Q: The target is a helix-turn-helix transcriptional regulator from Pediococcus: MVISQEQLGQELQNAMARQDITAKELAYRLGLKSVSTISMWTRGERQVTEARLYDLCRVLDDWRFRFKVASYIAGIDLLGDNEYQDNVLAQHNRVLKEESERKQVDPIYYDVISRGATDDEQVIMEHDKESFEEIQAEISEWVTGKEQILCKQTI

The starting binder is: SRARRYRVLARELRDVLRRARRQIEESAEQYRRGEISPDVVVDREASYFDDALAELRALRRRADDDDD

This is the structural model for those sequences.
């Protein structure tokens, strides 16, 4: 499973904490009648509509949350298990590592495809895995870069 | 096969995300050059990401349909 309603609620709470936004302020900016709606969302007790997910992304302006919402809506785990790191150089080195790993399996994969041996599931799954890990590393680098810029700004 | 469909999806995902990143970074550069205001940058970033999200959702819907 990519991201559950409960996990999305936790990510909303985490984004509110990162941006120092209270449930009261968030409800006000969204035009909600009740602050309890935010609490129900963060606990996963109420589904957040897609329109409200777009609203939340705009109001919070939190790049990690944006990619969690995208993962939730698209059903694709865009961030994976990558730990948050505030070191952009370390994140870039991870991107290079994942690119190298994907490139190591490219020739074998393209040979399999060119021969029509598409039932060689191990080679195909390995290439798919490395391709997604490369994408996830690129997203994590992007998010970390955005977060470091925000961390240097005064409130 | 399923693995082949995942590879096509990964490439399309990468294309969508790289395009959105390029658009967002170009907007940030225009701001640094004094060509647009901070409010315009914020609105453009949100708009470009919303468009990318719609594209990701469309990619998933096509992948689901192809499994039939």
């Amino acid at each position: 499973m990519v991201i559950s309603q409960e996990q999305l609620g936790q990510e909303l709470q985490n984004a509110m904490a990162r941006q120092d936004i209270t449930a009261k302020e968030l409800a006000y900016r969204l035009g909600l009648k009740s602050v309890s709606t935010i609490s129900m969302w963060t606990r996963g007790e109420r589904q957040v509509t897609e329109a409200r997910l777009y609203d939340l992304c705009r109001v919070l302006d939190d790049w990690r949350f944006r990619f969690k919402v995208a993962s939730y809506i698209a059903g694709i785990d865009l961030l994976g298990d990558n730990e948050y790191q505030d070191n952009v150089l370390a994140q870039h080195n991870r991107v290079l590592k994942e690119e190298s790993e994907r490139k190591q399996v490219d020739p074998i994969y393209y040979d399999v495809i060119s021969r029509g041996a598409t039932d060689d599931e191990q080679v195909i799954m390995e290439h798919d895995k490395e391709s997604f890990e490369e994408i996830q590393a690129e997203i994590s680098e992007w998010v970390t870069g955005k977060e470091q810029i925000l961390c240097k700004q005064t409130i | 096969s399923r693995a082949r469909r995942y590879r096509v999806l990964a490439r399309e995902l990468r294309d969508v995300l790289r395009r959105a990143r390029r658009q967002i970074e170009e907007s940030a550069e225009q701001y640094r050059r004094g060509e647009i205001s901070p409010d315009v940058v914020v609105d453009r970033e949100a708009s470009y990401f919303d468009d990318a999200l719609a594209e990701l959702r469309a990619l998933r819907r096509r992948a689901d349909d192809d499994d039939d």

A: Every structure and outcome here is a computational prediction, with nothing measured in a lab.

Q: In the first trial, is A3V+S47W+F49V+D50Y an improvement or a regression from the parent, meaning the best design so far?

A: A large predicted regression, with no reliable complex. In the parent, binder Phe49 sits against target Trp63, Arg66 and Phe67, while binder Asp50 touches target Tyr54 and forms a salt bridge with Arg58. Binder Ala3 meets target Ile124, and binder Ser47 grazes target Arg58. Losing an aromatic ring and a charge pair could both hurt, but the edits cannot be separated.

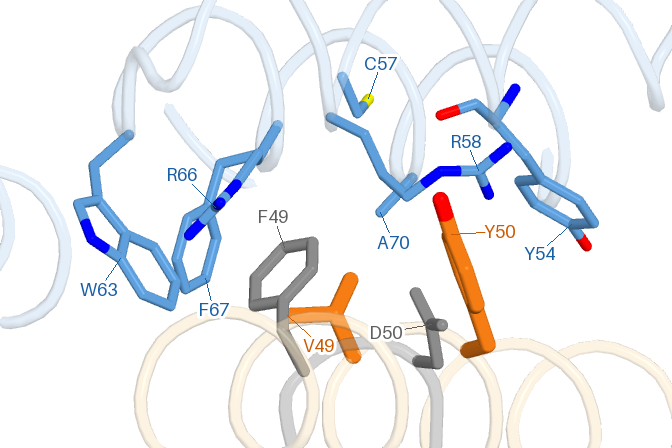
F49V+D50Y near target Tyr54, Arg58, Trp63 and Phe67, with old side chains gray, new ones orange and target residues blue. The close-ups each come from a single predicted structure, whose polar contacts are dashed; the text follows the consensus of the predictions, so the two can differ.

Q: Does R14Y+D43T+D50Y+L53E compromise binding?

A: Yes, severely, in the prediction, and no dependable pose emerges. Binder Arg14 and Asp50 give up the charges that pair with target Glu134 and Arg58. Binder Leu53, nestled against target Tyr54, Ala70 and Ile73, becomes an acid, a poor match for that nonpolar patch. Binder Asp43 only skims target Arg58. No single edit can take the blame.

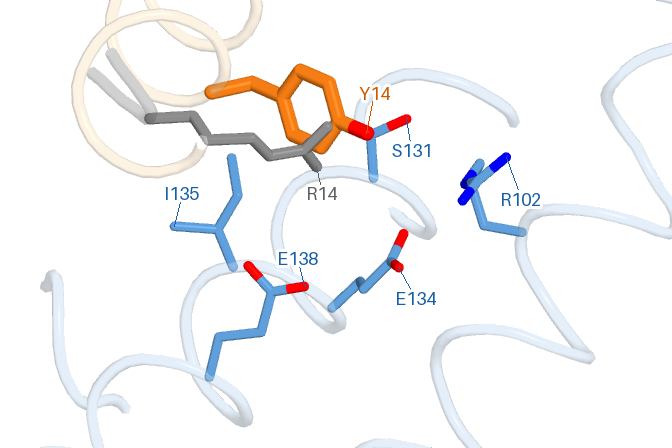
R14Y near target Arg102, Glu134 and Ile135.

Q: Which way does I24V shift affinity?

A: Predicted affinity drops sharply. Ile24, on the binder's first helix, rests against target Trp63 and Trp142. Valine is just one carbon smaller, yet the variant cannot be placed with confidence, suggesting that these rings need isoleucine's reach.

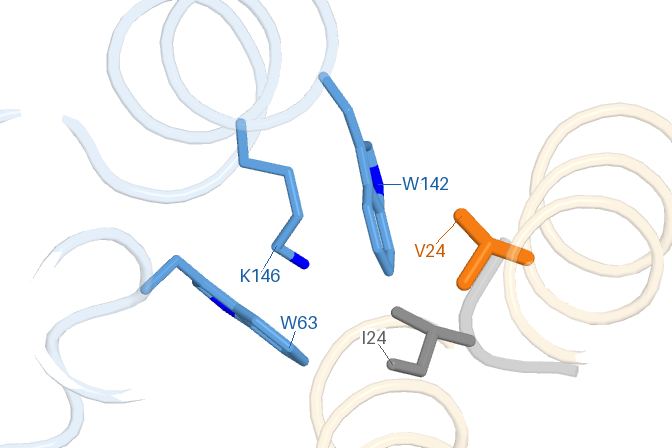
I24V beside target Trp63 and Trp142.

Q: Is R60Y better, worse or the same?

A: Far worse, as modelled, with no convincing bound position. Arg60, on the binder's second helix, touches target Ala74 and Gly75 and hydrogen-bonds to the Gly75 backbone. A stiff ring may fit this edge of a loop less well than a flexible chain.

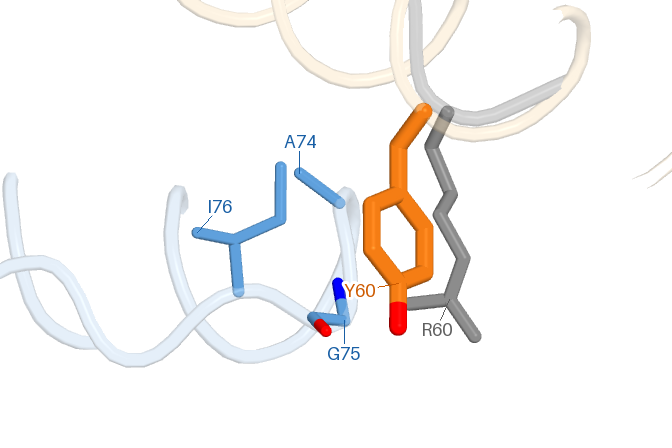
R60Y laid onto the parent's pose, near target Ala74, Gly75 and Ile76.

Q: Would E45R bind any differently from the parent?

A: Yes, much more weakly, the prediction says, and its placement is uncertain. Binder Glu45 leans on target Trp63 and pairs with target Lys146, though it also lies near the target's negative Asp61. Reversing the charge may create repulsion with Lys146, or arginine may fit poorly against Trp63.

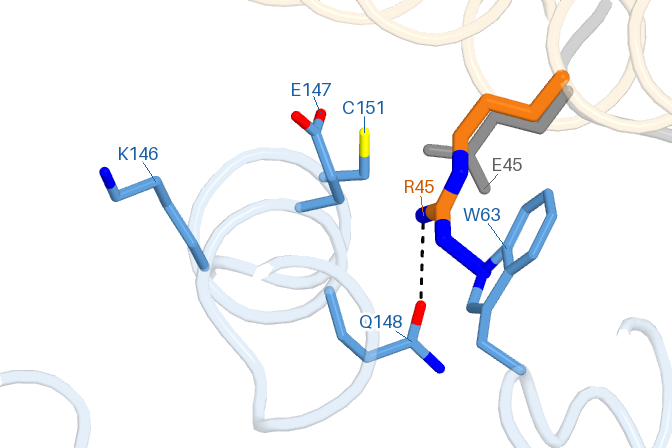
E45R near target Trp63, Lys146 and Glu147.

Q: Is R57L an improvement or a regression?

A: A large computed regression, so the starting design remains the parent. Binder Arg57, on the second helix, contacts target Ile73 and forms a salt bridge with target Glu50. Leucine yields no trustworthy complex, plausibly because it cannot complement that acid.

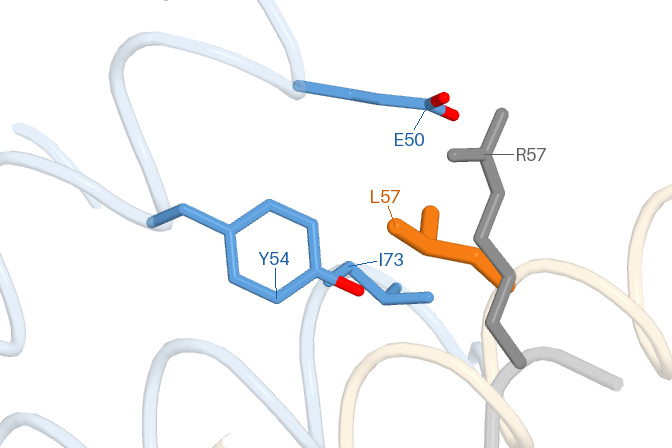
R57L near target Glu50, Tyr54 and Ile73.

Q: Tell me if R57K compromises binding.

A: It doesn't; predicted binding strengthens, and this becomes the parent. Lysine keeps the salt bridge to target Glu50 and the contact with Ile73, supporting the idea that leucine lacks a needed charge. Elsewhere, binder Arg11 gains a hydrogen bond to target Tyr109, and binder Arg18 a salt bridge to target Glu134. The local contacts don't explain the gain; the shorter chain may let the binder settle differently.

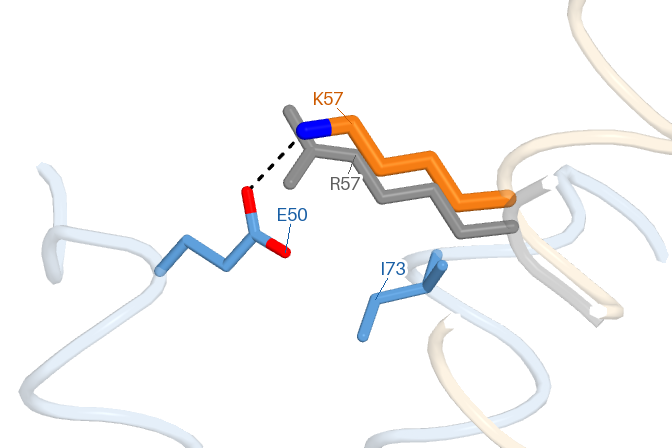
R57K beside target Glu50 and Ile73.

Q: In which direction does L17W move affinity?

A: Upward, by prediction, and the edit is kept. Leu17, on the binder's first helix, touches target Ile139, whereas tryptophan also reaches target Phe67 and Trp142. Its broad ring probably fills this aromatic patch better. Binder Glu25 gains a hydrogen bond to target Trp142 too. The improvement comes despite binder Arg18 and Glu45 losing their salt bridges to target Glu134 and Lys146.

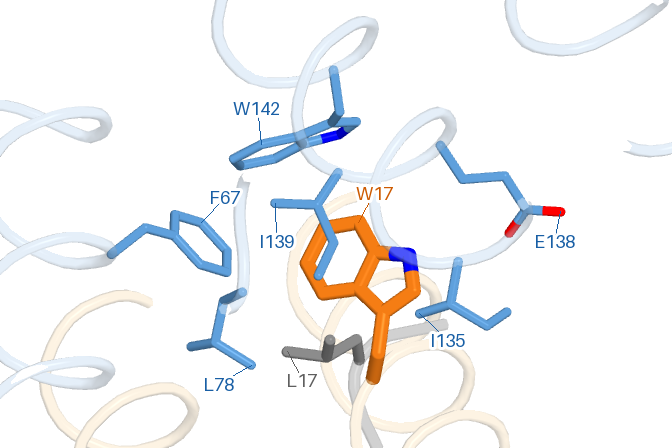
L17W among target Phe67, Ile139 and Trp142.

Q: Is A3P+E25D+E29A+L56W better, worse or the same?

A: Better, as computed, and all four edits carry forward. On the binder's second helix, Trp56 keeps leucine's contact with target Leu78 and adds Ala70, while binder Leu13 gains target Ile76. Binder Asp25 preserves the hydrogen bond to target Trp142. Binder Pro3 only brushes target Glu121 and Met125, where alanine rests on Met125, and binder position 29 has no lasting contact either way. Which edit helps is unresolved.

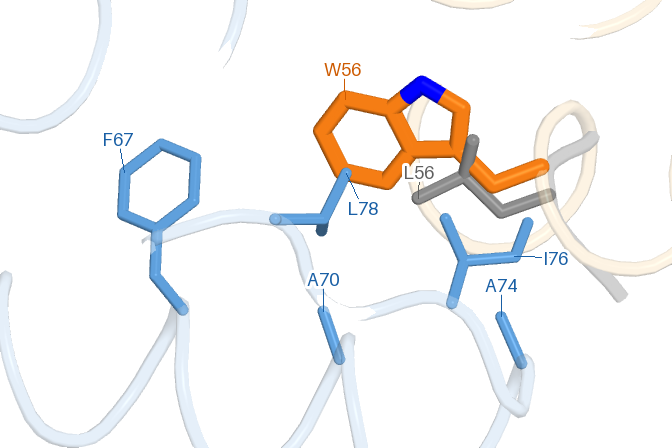
L56W near target Ala70, Ile76 and Leu78.

Q: Would R4N+Y6G+D50L+W56L bind any differently?

A: No, predicted binding is essentially unchanged, so the parent stays. Binder positions 4 and 6 lack stable contacts before and after. Binder Leu50 keeps target Tyr54 and adds Arg58, so an acid seems unnecessary there in this combination. Binder Leu56 meets target Ala74 in place of Ala70 and Leu78. Other contacts come and go, with binder Glu45 regaining its bridge to target Lys146.

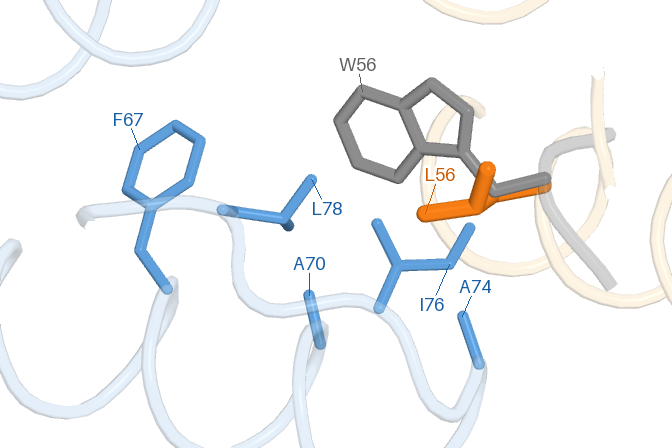
W56L near target Ala70, Ala74 and Leu78.

Q: Is D43G an improvement or a regression?

A: Neither; it is predicted to perform on par and is not kept. Neither residue at binder position 43 holds on to the target. Glycine can loosen a helix, but no net cost shows, even as binder Ala10 leaves target Ser131 and Phe132 and binder Trp56 gains target Phe67.

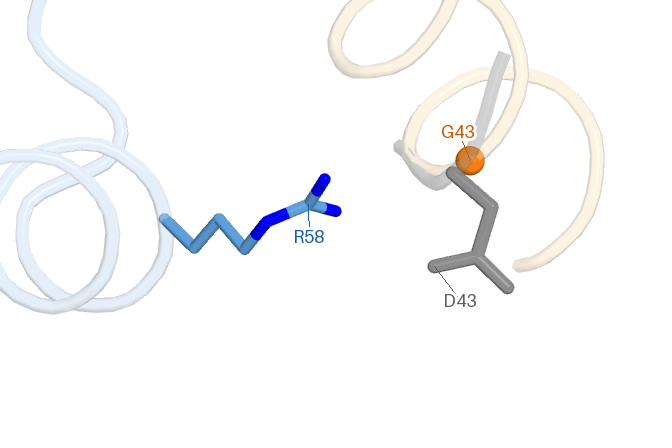
D43G near target Arg58.

Q: Does R4N alone compromise binding?

A: No, modelled binding is intact, and the parent stands. Position 4, near the start of the binder's first helix, makes no persistent target contact with either side chain, which probably explains the tolerance.

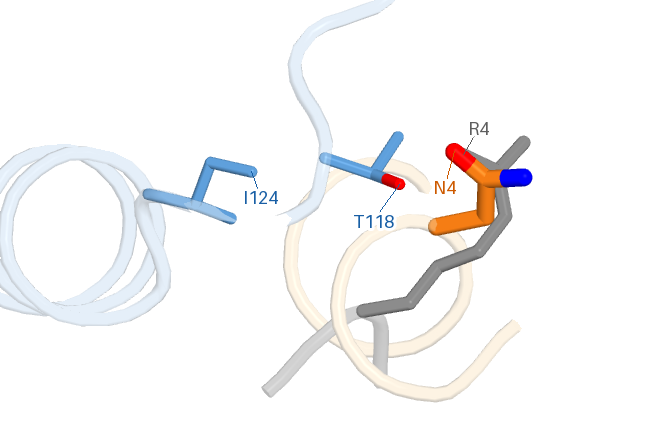
R4N near target Thr118 and Ile124.

Q: Which way does D25E shift affinity?

A: Neither way; expected affinity is about the same, and Asp25 stays in the binder. Both acids hydrogen-bond to target Trp142, so their length seems unimportant. Binder Arg60 loses its hydrogen bond to target Gly75 without evident cost, suggesting that this bond alone doesn't explain R60Y.

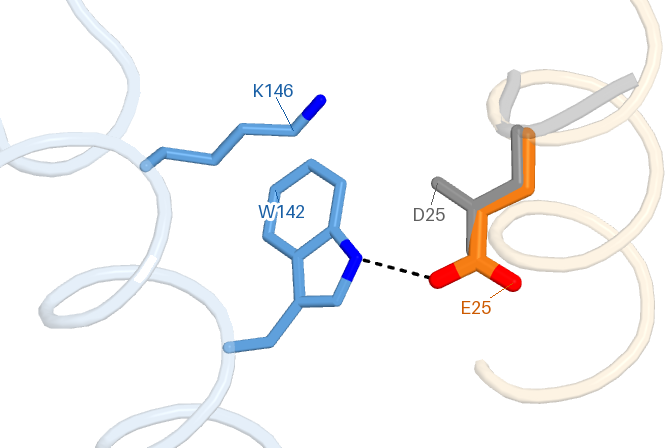
D25E beside target Trp142 and Lys146.

Q: Is R14M better, worse or the same?

A: Worse, by prediction, so it is dropped. Both side chains lie against target Ile135, but elsewhere binder Ala10 loses target Ser131, binder Lys57 loses target Ala74, and binder Asp25 loses its bond to target Trp142. Arginine's charge may help position the first helix near target Glu134, although the parent shows no steady salt bridge there.

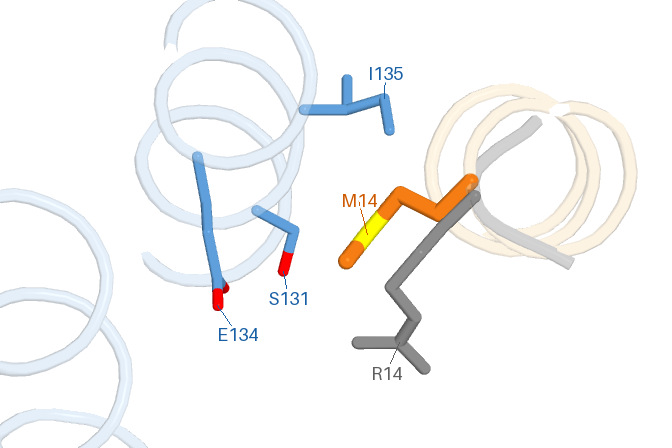
R14M near target Ser131, Glu134 and Ile135.

Q: Would Y6N bind any differently?

A: Essentially no differently, as computed, and the parent is retained. Binder Tyr6 touches target Asp128 in the starting design but has no regular partner in the parent. Asparagine has none either, so the ring appears dispensable.

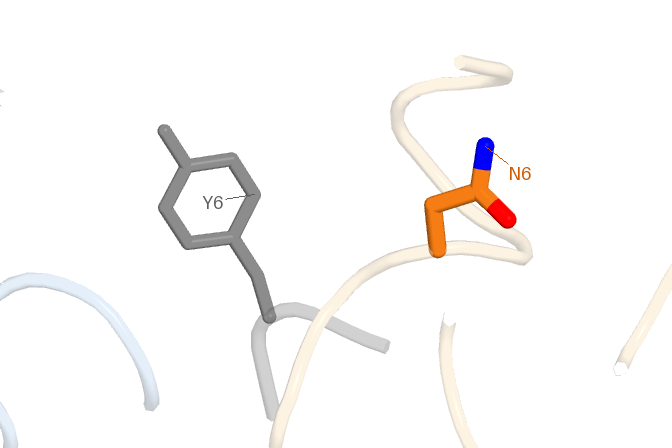
Y6N, with the parent laid onto the variant's pose and no target residue close enough to draw.

Q: Is L53R an improvement or a regression?

A: A large predicted regression, with no credible pose, so it is discarded. Binder Leu53 covers target Tyr54, Ala70 and Ile73, where burying a long, charged side chain is probably costly. That agrees with the earlier combination containing L53E, and here the position is isolated.

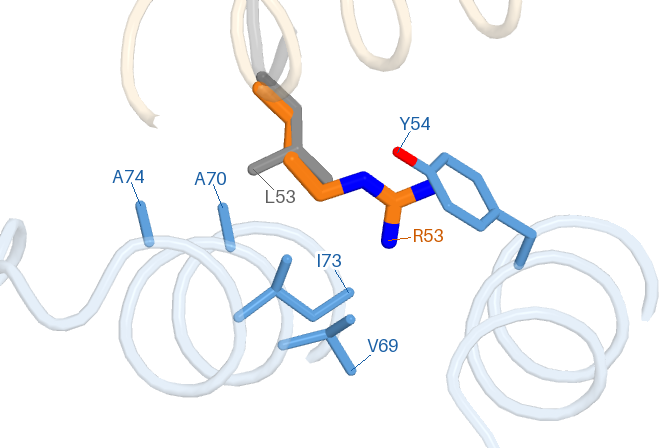
L53R laid onto the parent's pose, near target Tyr54, Ala70 and Ile73.

Q: Does W56L alone compromise binding?

A: No, predicted binding holds, and the parent stays. Binder Leu56 contacts target Ile76 and Leu78 where tryptophan contacts Ala70 and Leu78, so either hydrophobic residue seems adequate. L56W therefore cannot simply be credited with the earlier four-edit gain.

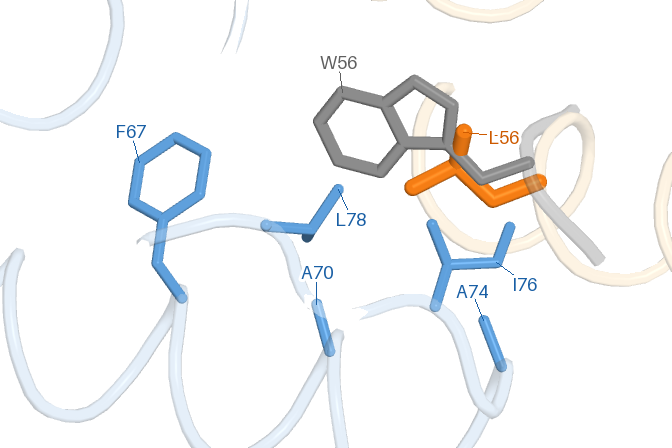
W56L near target Ala70, Ile76 and Leu78.

Q: Which design is best overall?

A: The one carrying A3P+L17W+E25D+E29A+L56W+R57K, predicted to bind far better than the start: SRPRRYRVLARELRDVWRRARRQIDESAAQYRRGEISPDVVVDREASYFDDALAEWKALRRRADDDDD

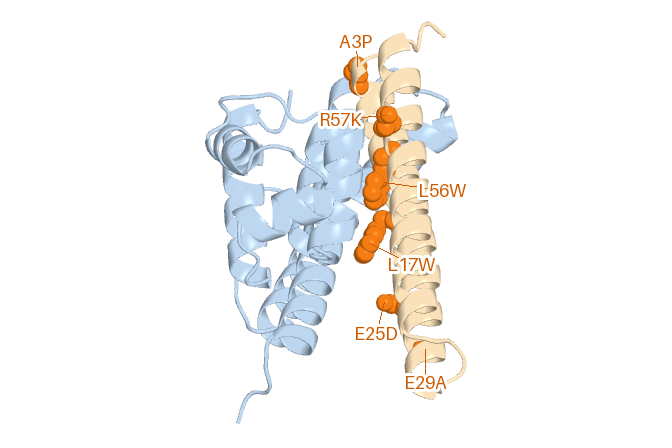
The final complex, with the target pale blue, the binder pale orange and side chains that differ from the start as orange spheres.

Q: What does this target want from a binder?

A: The predictions favor a hydrophobic face spanning both binder helices. On the first, they favor a large aromatic at 17, against target Phe67, Ile139 and Trp142, and isoleucine at 24, against target Trp63 and Trp142. On the second, they favor leucine at 53, over target Tyr54, Ala70 and Ile73. Binder Phe49 also looks central, though it is never edited alone.

Around that face, they favor a positive residue at binder position 57, preferably lysine, opposite target Glu50, along with the binder's Arg14, Glu45 and Arg60. Binder positions 4, 6 and 43 tolerate the edits tried, 25 accepts either acid, and 56 accepts leucine or tryptophan. The predictions argue against shrinking binder Ile24, putting a charge at 53, reversing the charge at 45, or trading the positive side chains at 14, 57 and 60 for nonpolar or aromatic ones.